Interviewer: An arginine on a helix of the target, thioredoxin-dependent peroxiredoxin, meets both acidic and aromatic side chains of an 85-residue minibinder.

The target is: MGKNELNEGDKAPLFKLDSYNTGTIDLTEFRGQKIVLIFSRYFGCPICLLDLSTLMKRKIEIEDKGAKILYITQSGEKVAKEYIQKENIDFPVIPSSKDELYKEYGLGLMTAGAFTKVRSKLKEAMKLGIEHGEFEGWEKQGPGQFVVDEQGRIIHALKGWLDIDSLLTVL

The starting binder is: SRMERLAQAAFDDILAKMLALVRREEMTDAIEDAYLAEFERRLRAAGMNATEIGFKFRPFYTVYYQDKFRIQREQERRASGGGRR

A model of the two together, with the target as the first chain:
Amino acid sequence: MGKNELNEGDKAPLFKLDSYNTGTIDLTEFRGQKIVLIFSRYFGCPICLLDLSTLMKRKIEIEDKGAKILYITQSGEKVAKEYIQKENIDFPVIPSSKDELYKEYGLGLMTAGAFTKVRSKLKEAMKLGIEHGEFEGWEKQGPGQFVVDEQGRIIHALKGWLDIDSLLTVL
Amino acid sequence: SRMERLAQAAFDDILAKMLALVRREEMTDAIEDAYLAEFERRLRAAGMNATEIGFKFRPFYTVYYQDKFRIQREQERRASGGGRR
């Protein structure tokens, strides 16, 4: 009954998954470390690519605060590895093959708040020349971001598009 | 279903009209907003609720803005190069 109600103060749902680029990621091994979890939709989504560009430019602000970035995607291995190489992504890119991690983190349909930004973010992405790539996973899946503290508890949760400034407030 | 056929017809019709204006270099923000409002009215008339309309607009925005900016980049390229010969 509470599986889609993940709040600040809750234990972060644990996982142990193979990343596409940095080996196995086990969240239990990050005790003593702040973690930023970025849940994208898929690499073919232009808004996700716009946000990825922002994340790549600003990841040092997160890393200088001592946090590690984990990036979750619905994309399959072929598409994900193409973008990892092309964009020189050095943080772990972790698949969610059945959207199970999304559900565990309380992410489902795109929220009304995220939807109100779709027109402007698509326009911005497309004006920059980002075009829609391959559709992957559940198209209605909303994105999100979380910060997990050194004890494994969620201290920030946002169901929406990337907002680095809000992440930085708790790092 | 009838709703889906009407929605697809609205999608195709409004998109074609908007892109034609982009090609003629006649699109403005005001005209764009008016066409998007008309698209919404047609989706509602077809029986879609607010949530369904939102999910129909996402692929519409994707196709429209992708094509609009492809067209405008080509127009700008031709304008830059066309005056040299």

How do they meet?

Designer: Binder helix 2 forms salt bridges to that arginine, target Arg119, while helix 3 runs along the same target helix and its neighbouring loops. All structures and outcomes here are computed, not measured.

Interviewer: Binder Gln66 touches target Met126 and Glu131 and hydrogen-bonds to the His132 backbone; binder Phe69 rests on target Lys123, Met126 and Lys127. What does Gln66→Tyr + Phe69→Asp do to binding?

Designer: It greatly impairs predicted binding, so the starting design remains the template, the best design so far. Tyr66 gains contacts, but Asp69 keeps only Met126, and binder Arg70 loses its salt bridge to target Glu131. A carboxylate probably covers this surface poorly, though either mutation could be responsible.

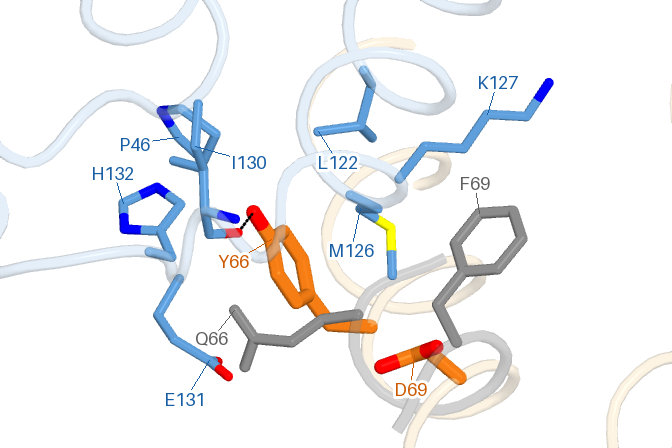
Gln66→Tyr + Phe69→Asp near target Met126, Lys127 and Glu131, with old side chains gray, new ones orange and target residues blue. Here and below, any dashes link polar atoms that lie close in one sampled model; the text follows the consensus of the predictions, so the two can differ.

Interviewer: Binder Glu32 pairs with target Arg119 and Lys123, and Phe55 lies against target Leu109 and Lys140. Is Glu32→Asp + Phe55→Met a stronger or weaker binder than the template?

Designer: Weaker, by prediction. Asp32 reaches only Arg119, and Met55 only Lys140, suggesting that the smaller side chains cannot span both partners.

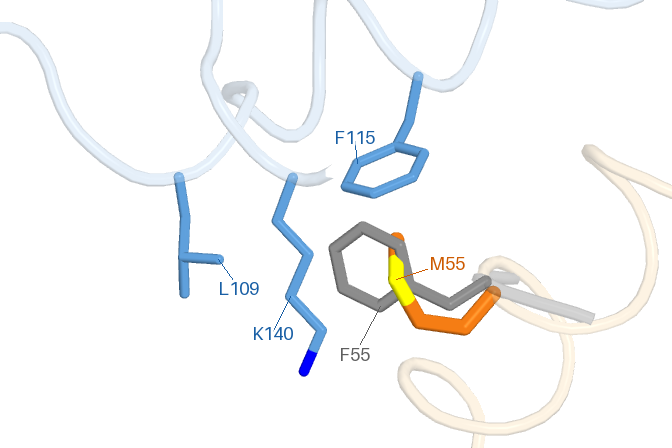
Phe55→Met beside target Leu109, Phe115 and Lys140.

Interviewer: Would you expect Phe55→Val + Phe69→Leu, replacing the rings against target Lys140 and Met126, to destabilise the complex?

Designer: Yes, likely severely. No reliable binding arrangement emerges, perhaps because both ends of the interface lose broad aromatic surfaces.

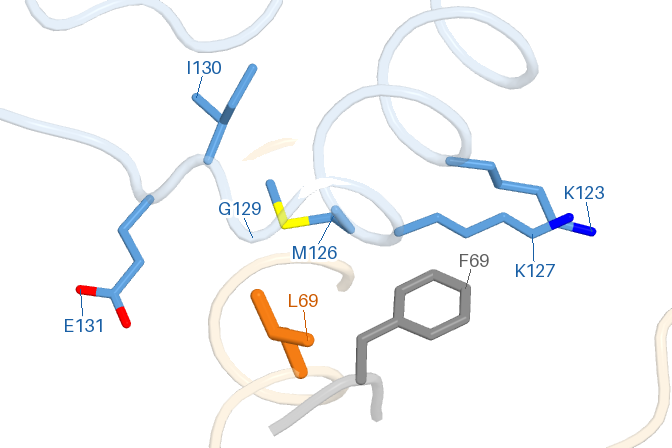
Phe69→Leu beside target Lys123, Met126 and Lys127.

Interviewer: Binder Asp33 forms a salt bridge with target Arg119, and Gln66 bonds to target His132. Does Asp33→Asn + Gln66→Met weaken or strengthen the association?

Designer: It weakens the modelled association. Asn33 offers Arg119 only a hydrogen bond, Met66 touches only target Met126, and some other contacts disappear. Losing the charge pair may contribute.

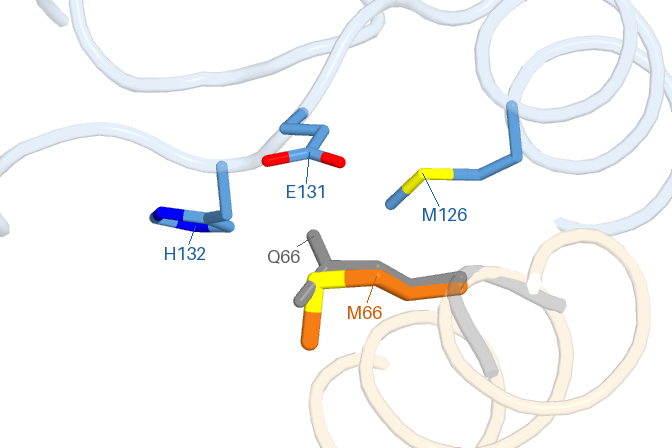
Gln66→Met near target Met126, Glu131 and His132.

Interviewer: Binder Thr62, like Gln66, contacts target Met126 and His132. Binder Tyr65 hydrogen-bonds to target Arg119 and lies against it, Lys123 and Met126. Briefly, Thr62→Ile + Tyr65→Phe + Gln66→Phe and binding?

Designer: Predicted binding falls sharply, and the binder's placement becomes uncertain. All three mutations remove polar groups, so lost hydrogen bonds are a plausible cause.

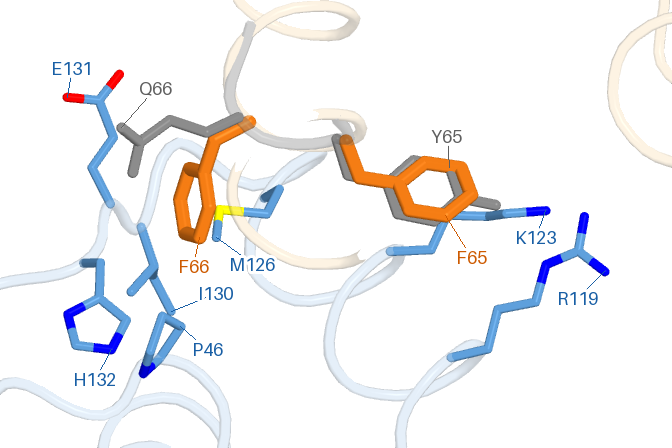
Tyr65→Phe + Gln66→Phe, overlaid on the template's pose, near target Arg119, Met126 and His132.

Interviewer: Binder Val22 in helix 1, and Pro59 and Gln72 in helix 3, make no lasting target contact. Is Val22→Ile + Pro59→Ala + Gln72→Glu stronger or weaker?

Designer: Much stronger in the prediction, and it becomes the template. The new residues make no lasting contact either. Binder Phe55 gains target Met110 while Glu32 loses target Lys123, which hardly explains the result. Proline disrupts helical hydrogen bonding, so alanine may steady helix 3, but no variant isolates that mutation.

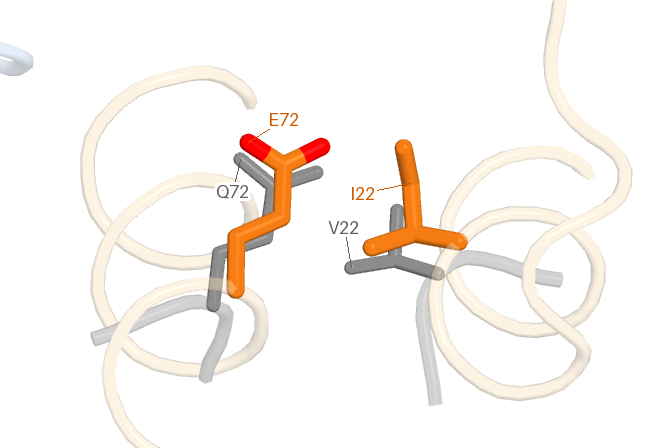
Val22→Ile + Gln72→Glu, with no target residue close enough to draw.

Interviewer: Binder Arg70 pairs with target Glu131, while Arg73 grazes target Met126, Lys127, Gly129 and Glu131. Would Arg70→Lys + Arg73→Lys destabilise the complex?

Designer: No, predicted stability stays about the same, and the template is kept. Lys70 preserves the salt bridge, although binder Gln66 loses its contacts with Glu131 and His132. Either positive side chain seems adequate at position 70.

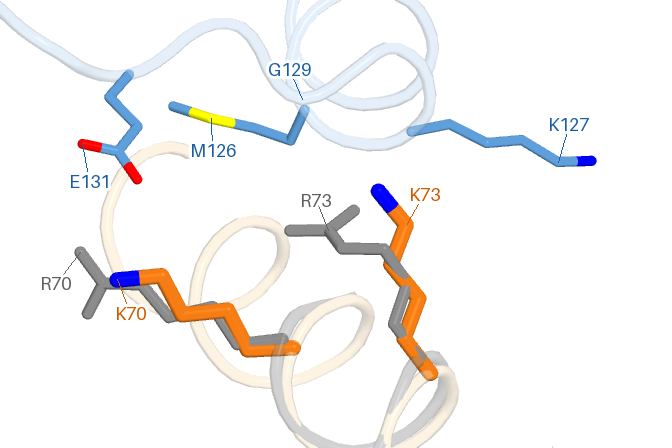
Arg70→Lys + Arg73→Lys near target Lys127, Gly129 and Glu131.

Interviewer: Binder Asp33 and Tyr65 both hold target Arg119. Does Asp33→Glu + Tyr65→Trp weaken or strengthen the association?

Designer: It is predicted to weaken it greatly, leaving no dependable pose. Both replacements are larger and may not fit around the arginine.

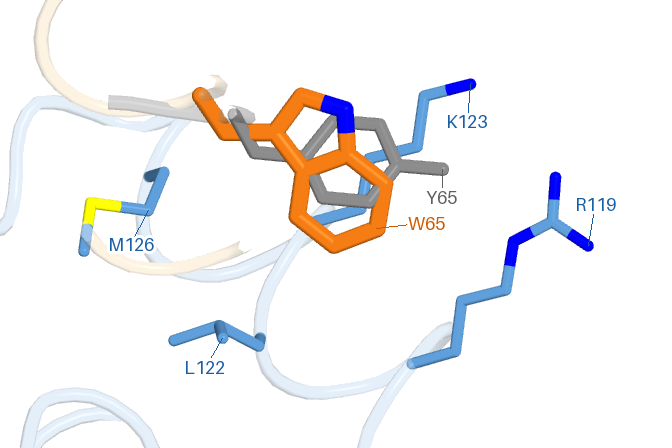
Tyr65→Trp beside target Arg119, Leu122, Lys123 and Met126.

Interviewer: Binder Tyr61 leans on target Arg119, with Tyr65 and Phe69 following along that target helix. How does Tyr61→Trp + Tyr65→Asp + Phe69→Trp affect binding?

Designer: It badly impairs computed binding. The new contacts cannot be trusted, but two bulkier rings flanking a short acid probably disrupt the aromatic row.

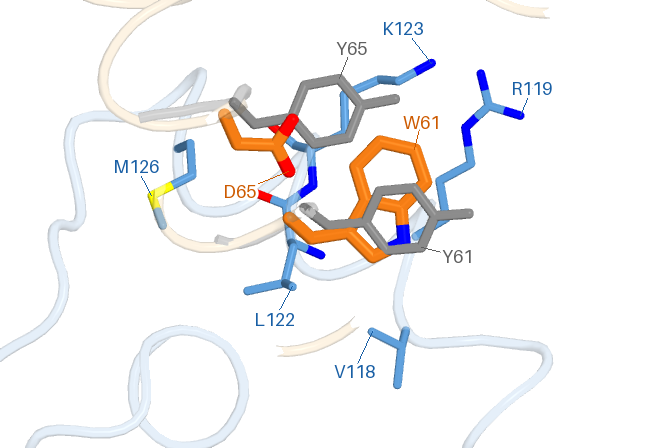
Tyr61→Trp + Tyr65→Asp, overlaid on the template's pose, near target Val118, Arg119 and Met126.

Interviewer: Glu32→Arg + Asp33→Glu + Tyr65→Lys changes three partners of target Arg119. A stronger or weaker binder?

Designer: Far weaker, as modelled, with no settled placement. The added positive charges may repel target Arg119 and Lys123, and the tyrosine ring is gone too.

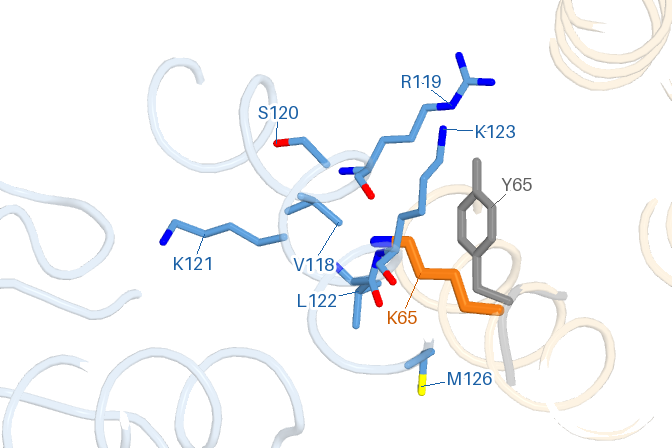
Tyr65→Lys, overlaid on the template's pose, near target Arg119, Lys123 and Met126.

Interviewer: Binder Thr51 just brushes target Phe115, and Arg70 pairs with target Glu131. Would you expect Thr51→Glu + Arg70→Met to destabilise the complex?

Designer: Yes, likely by a lot. Glu51 skims target Leu109, Met70 makes no lasting contact, and binder Gln66 lets go of Glu131 and His132. The Lys70 variant tolerated those Gln66 losses, so suspicion falls on the missing salt bridge or the new acid.

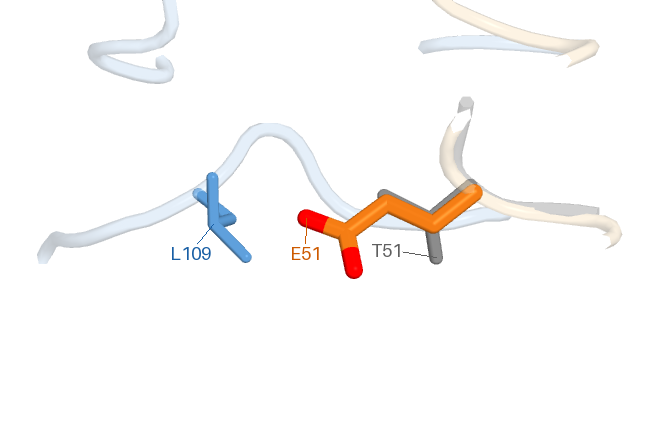
Thr51→Glu beside target Leu109.

Interviewer: Binder Arg58 touches target Met110 and Val118 and bonds to Glu139, but sits near the positive target Arg41. Binder Gln66 contacts target Met126, Glu131 and His132. Does Arg58→Met + Gln66→Arg weaken or strengthen the association?

Designer: It strengthens the predicted association, and this variant becomes the template. Met58 keeps only Val118 and Arg66 only Met126, while binder Tyr61 gains Val118 and Phe55 loses target Leu109. Relieving repulsion from Arg41 may outweigh the lost bonds, though the two mutations' effects cannot be separated.

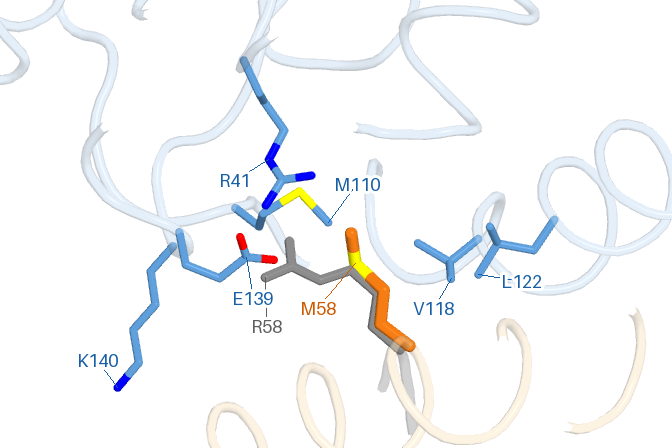
Arg58→Met near target Arg41, Met110, Val118 and Glu139.

Interviewer: Binder Leu36 now grazes target Arg119, Phe55 meets target Met110, Phe115 and Lys140, and Phe69 still spans target Lys123 to Lys127. Briefly, Leu36→Lys + Phe55→Gln + Phe69→Met and binding?

Designer: A large predicted loss. Lys36 lies against Arg119, Gln55 hydrogen-bonds to Lys140, and new salt bridges reach Lys123. However, Met69 leaves both its lysines, binder Tyr61 loses target Val118 and Leu122, and Tyr65 loses its hydrogen bond. The added polar contacts apparently cannot replace what the aromatics supplied.

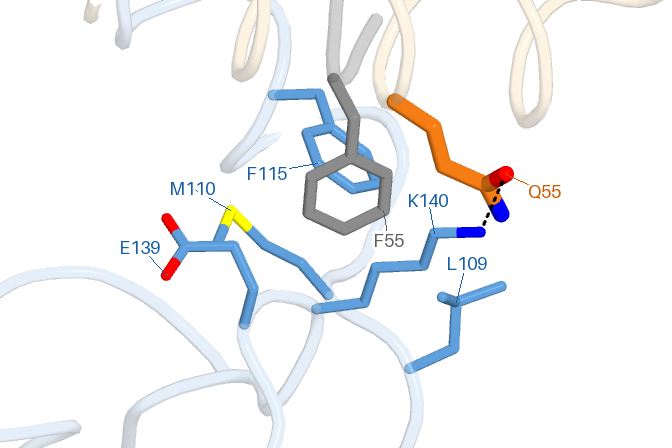
Phe55→Gln among target Leu109, Met110, Phe115 and Lys140.

Interviewer: Binder Tyr61 covers target Val118, Arg119 and Leu122, between Phe55 on target Phe115 and Tyr65 on Arg119. Is Phe55→Lys + Tyr61→Trp + Tyr65→Ile stronger or weaker than the template?

Designer: It is expected to be much weaker, and no convincing pose appears. Removing two rings and enlarging another probably spoils the fit.

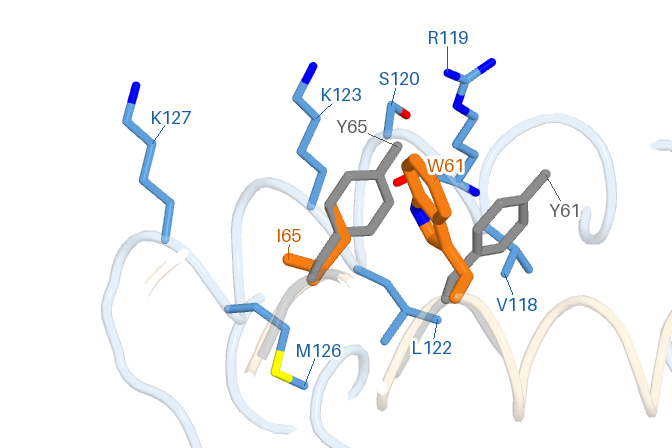
Tyr61→Trp + Tyr65→Ile, overlaid on the template's pose, near target Arg119, Leu122 and Lys123.

Interviewer: Binder Tyr65, Arg66 and Phe69 all touch target Met126. Would Tyr65→Phe + Arg66→Ile + Phe69→Leu destabilise the complex?

Designer: Yes, the prediction is heavy destabilisation, with the binder's position unresolved. Phenylalanine cannot supply tyrosine's hydrogen bond to target Arg119, and packing around Met126 may suffer too.

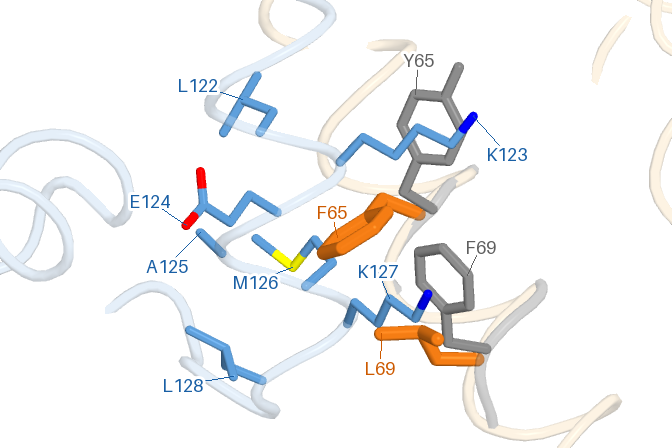
Tyr65→Phe + Phe69→Leu, overlaid on the template's pose, near target Lys123, Met126 and Lys127.

Interviewer: Tyr61→Phe + Phe69→Leu changes the rings covering target Val118 to Leu122 and Lys123 to Lys127. Does it weaken or strengthen the association?

Designer: It weakens the computed association. Phe61 loses Val118, Leu69 loses Lys123, and binder Arg70 no longer pairs with target Glu131. Even modest trimming seems to loosen the fit.

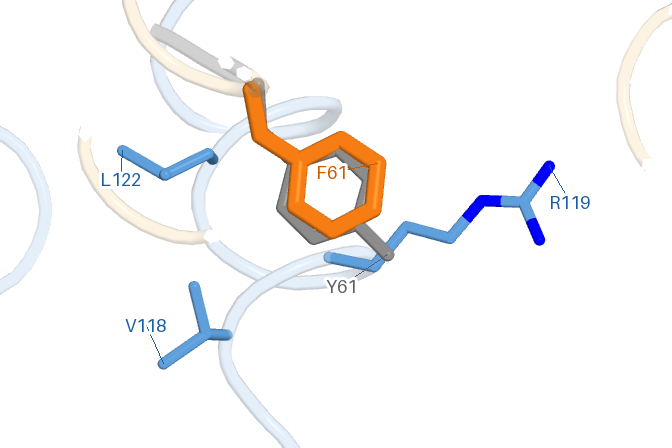
Tyr61→Phe beside target Val118, Arg119 and Leu122.

Interviewer: Which design is best overall?

Designer: The one carrying Val22→Ile + Arg58→Met + Pro59→Ala + Gln66→Arg + Gln72→Glu. It is predicted to bind far better than the start, with a confidently modelled interface.

Its sequence is: SRMERLAQAAFDDILAKMLALIRREEMTDAIEDAYLAEFERRLRAAGMNATEIGFKFMAFYTVYYRDKFRIEREQERRASGGGRR

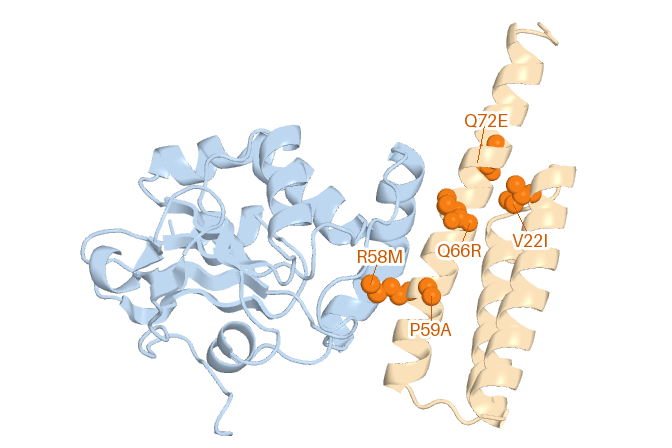
The final complex, with the target pale blue, the binder pale orange and side chains that differ from the start as orange spheres.

Interviewer: What does this target want from a binder?

Designer: The predictions favor an aromatic row on binder helix 3: Phe55 against target Met110, Phe115 and Lys140, then Tyr61, Tyr65 and Phe69 along the target helix from Val118 to Lys127. Rings probably suit this surface because the long arginine and lysine stems extend its hydrophobic patches.

Around that row, they favor binder Glu32, Asp33 and the Tyr65 hydroxyl for target Arg119, and arginine or lysine at binder position 70 for target Glu131. Binder Thr62 and Arg66 help cover target Met126. A neutral residue at binder position 58, near target Arg41, and a helix-friendly one at 59 also appear useful.

They disfavor shrinking the rings at 55 and 69, replacing Tyr65, and putting positive charge beside target Arg119. Every variant combines mutations, so each preference for a single position remains an inference.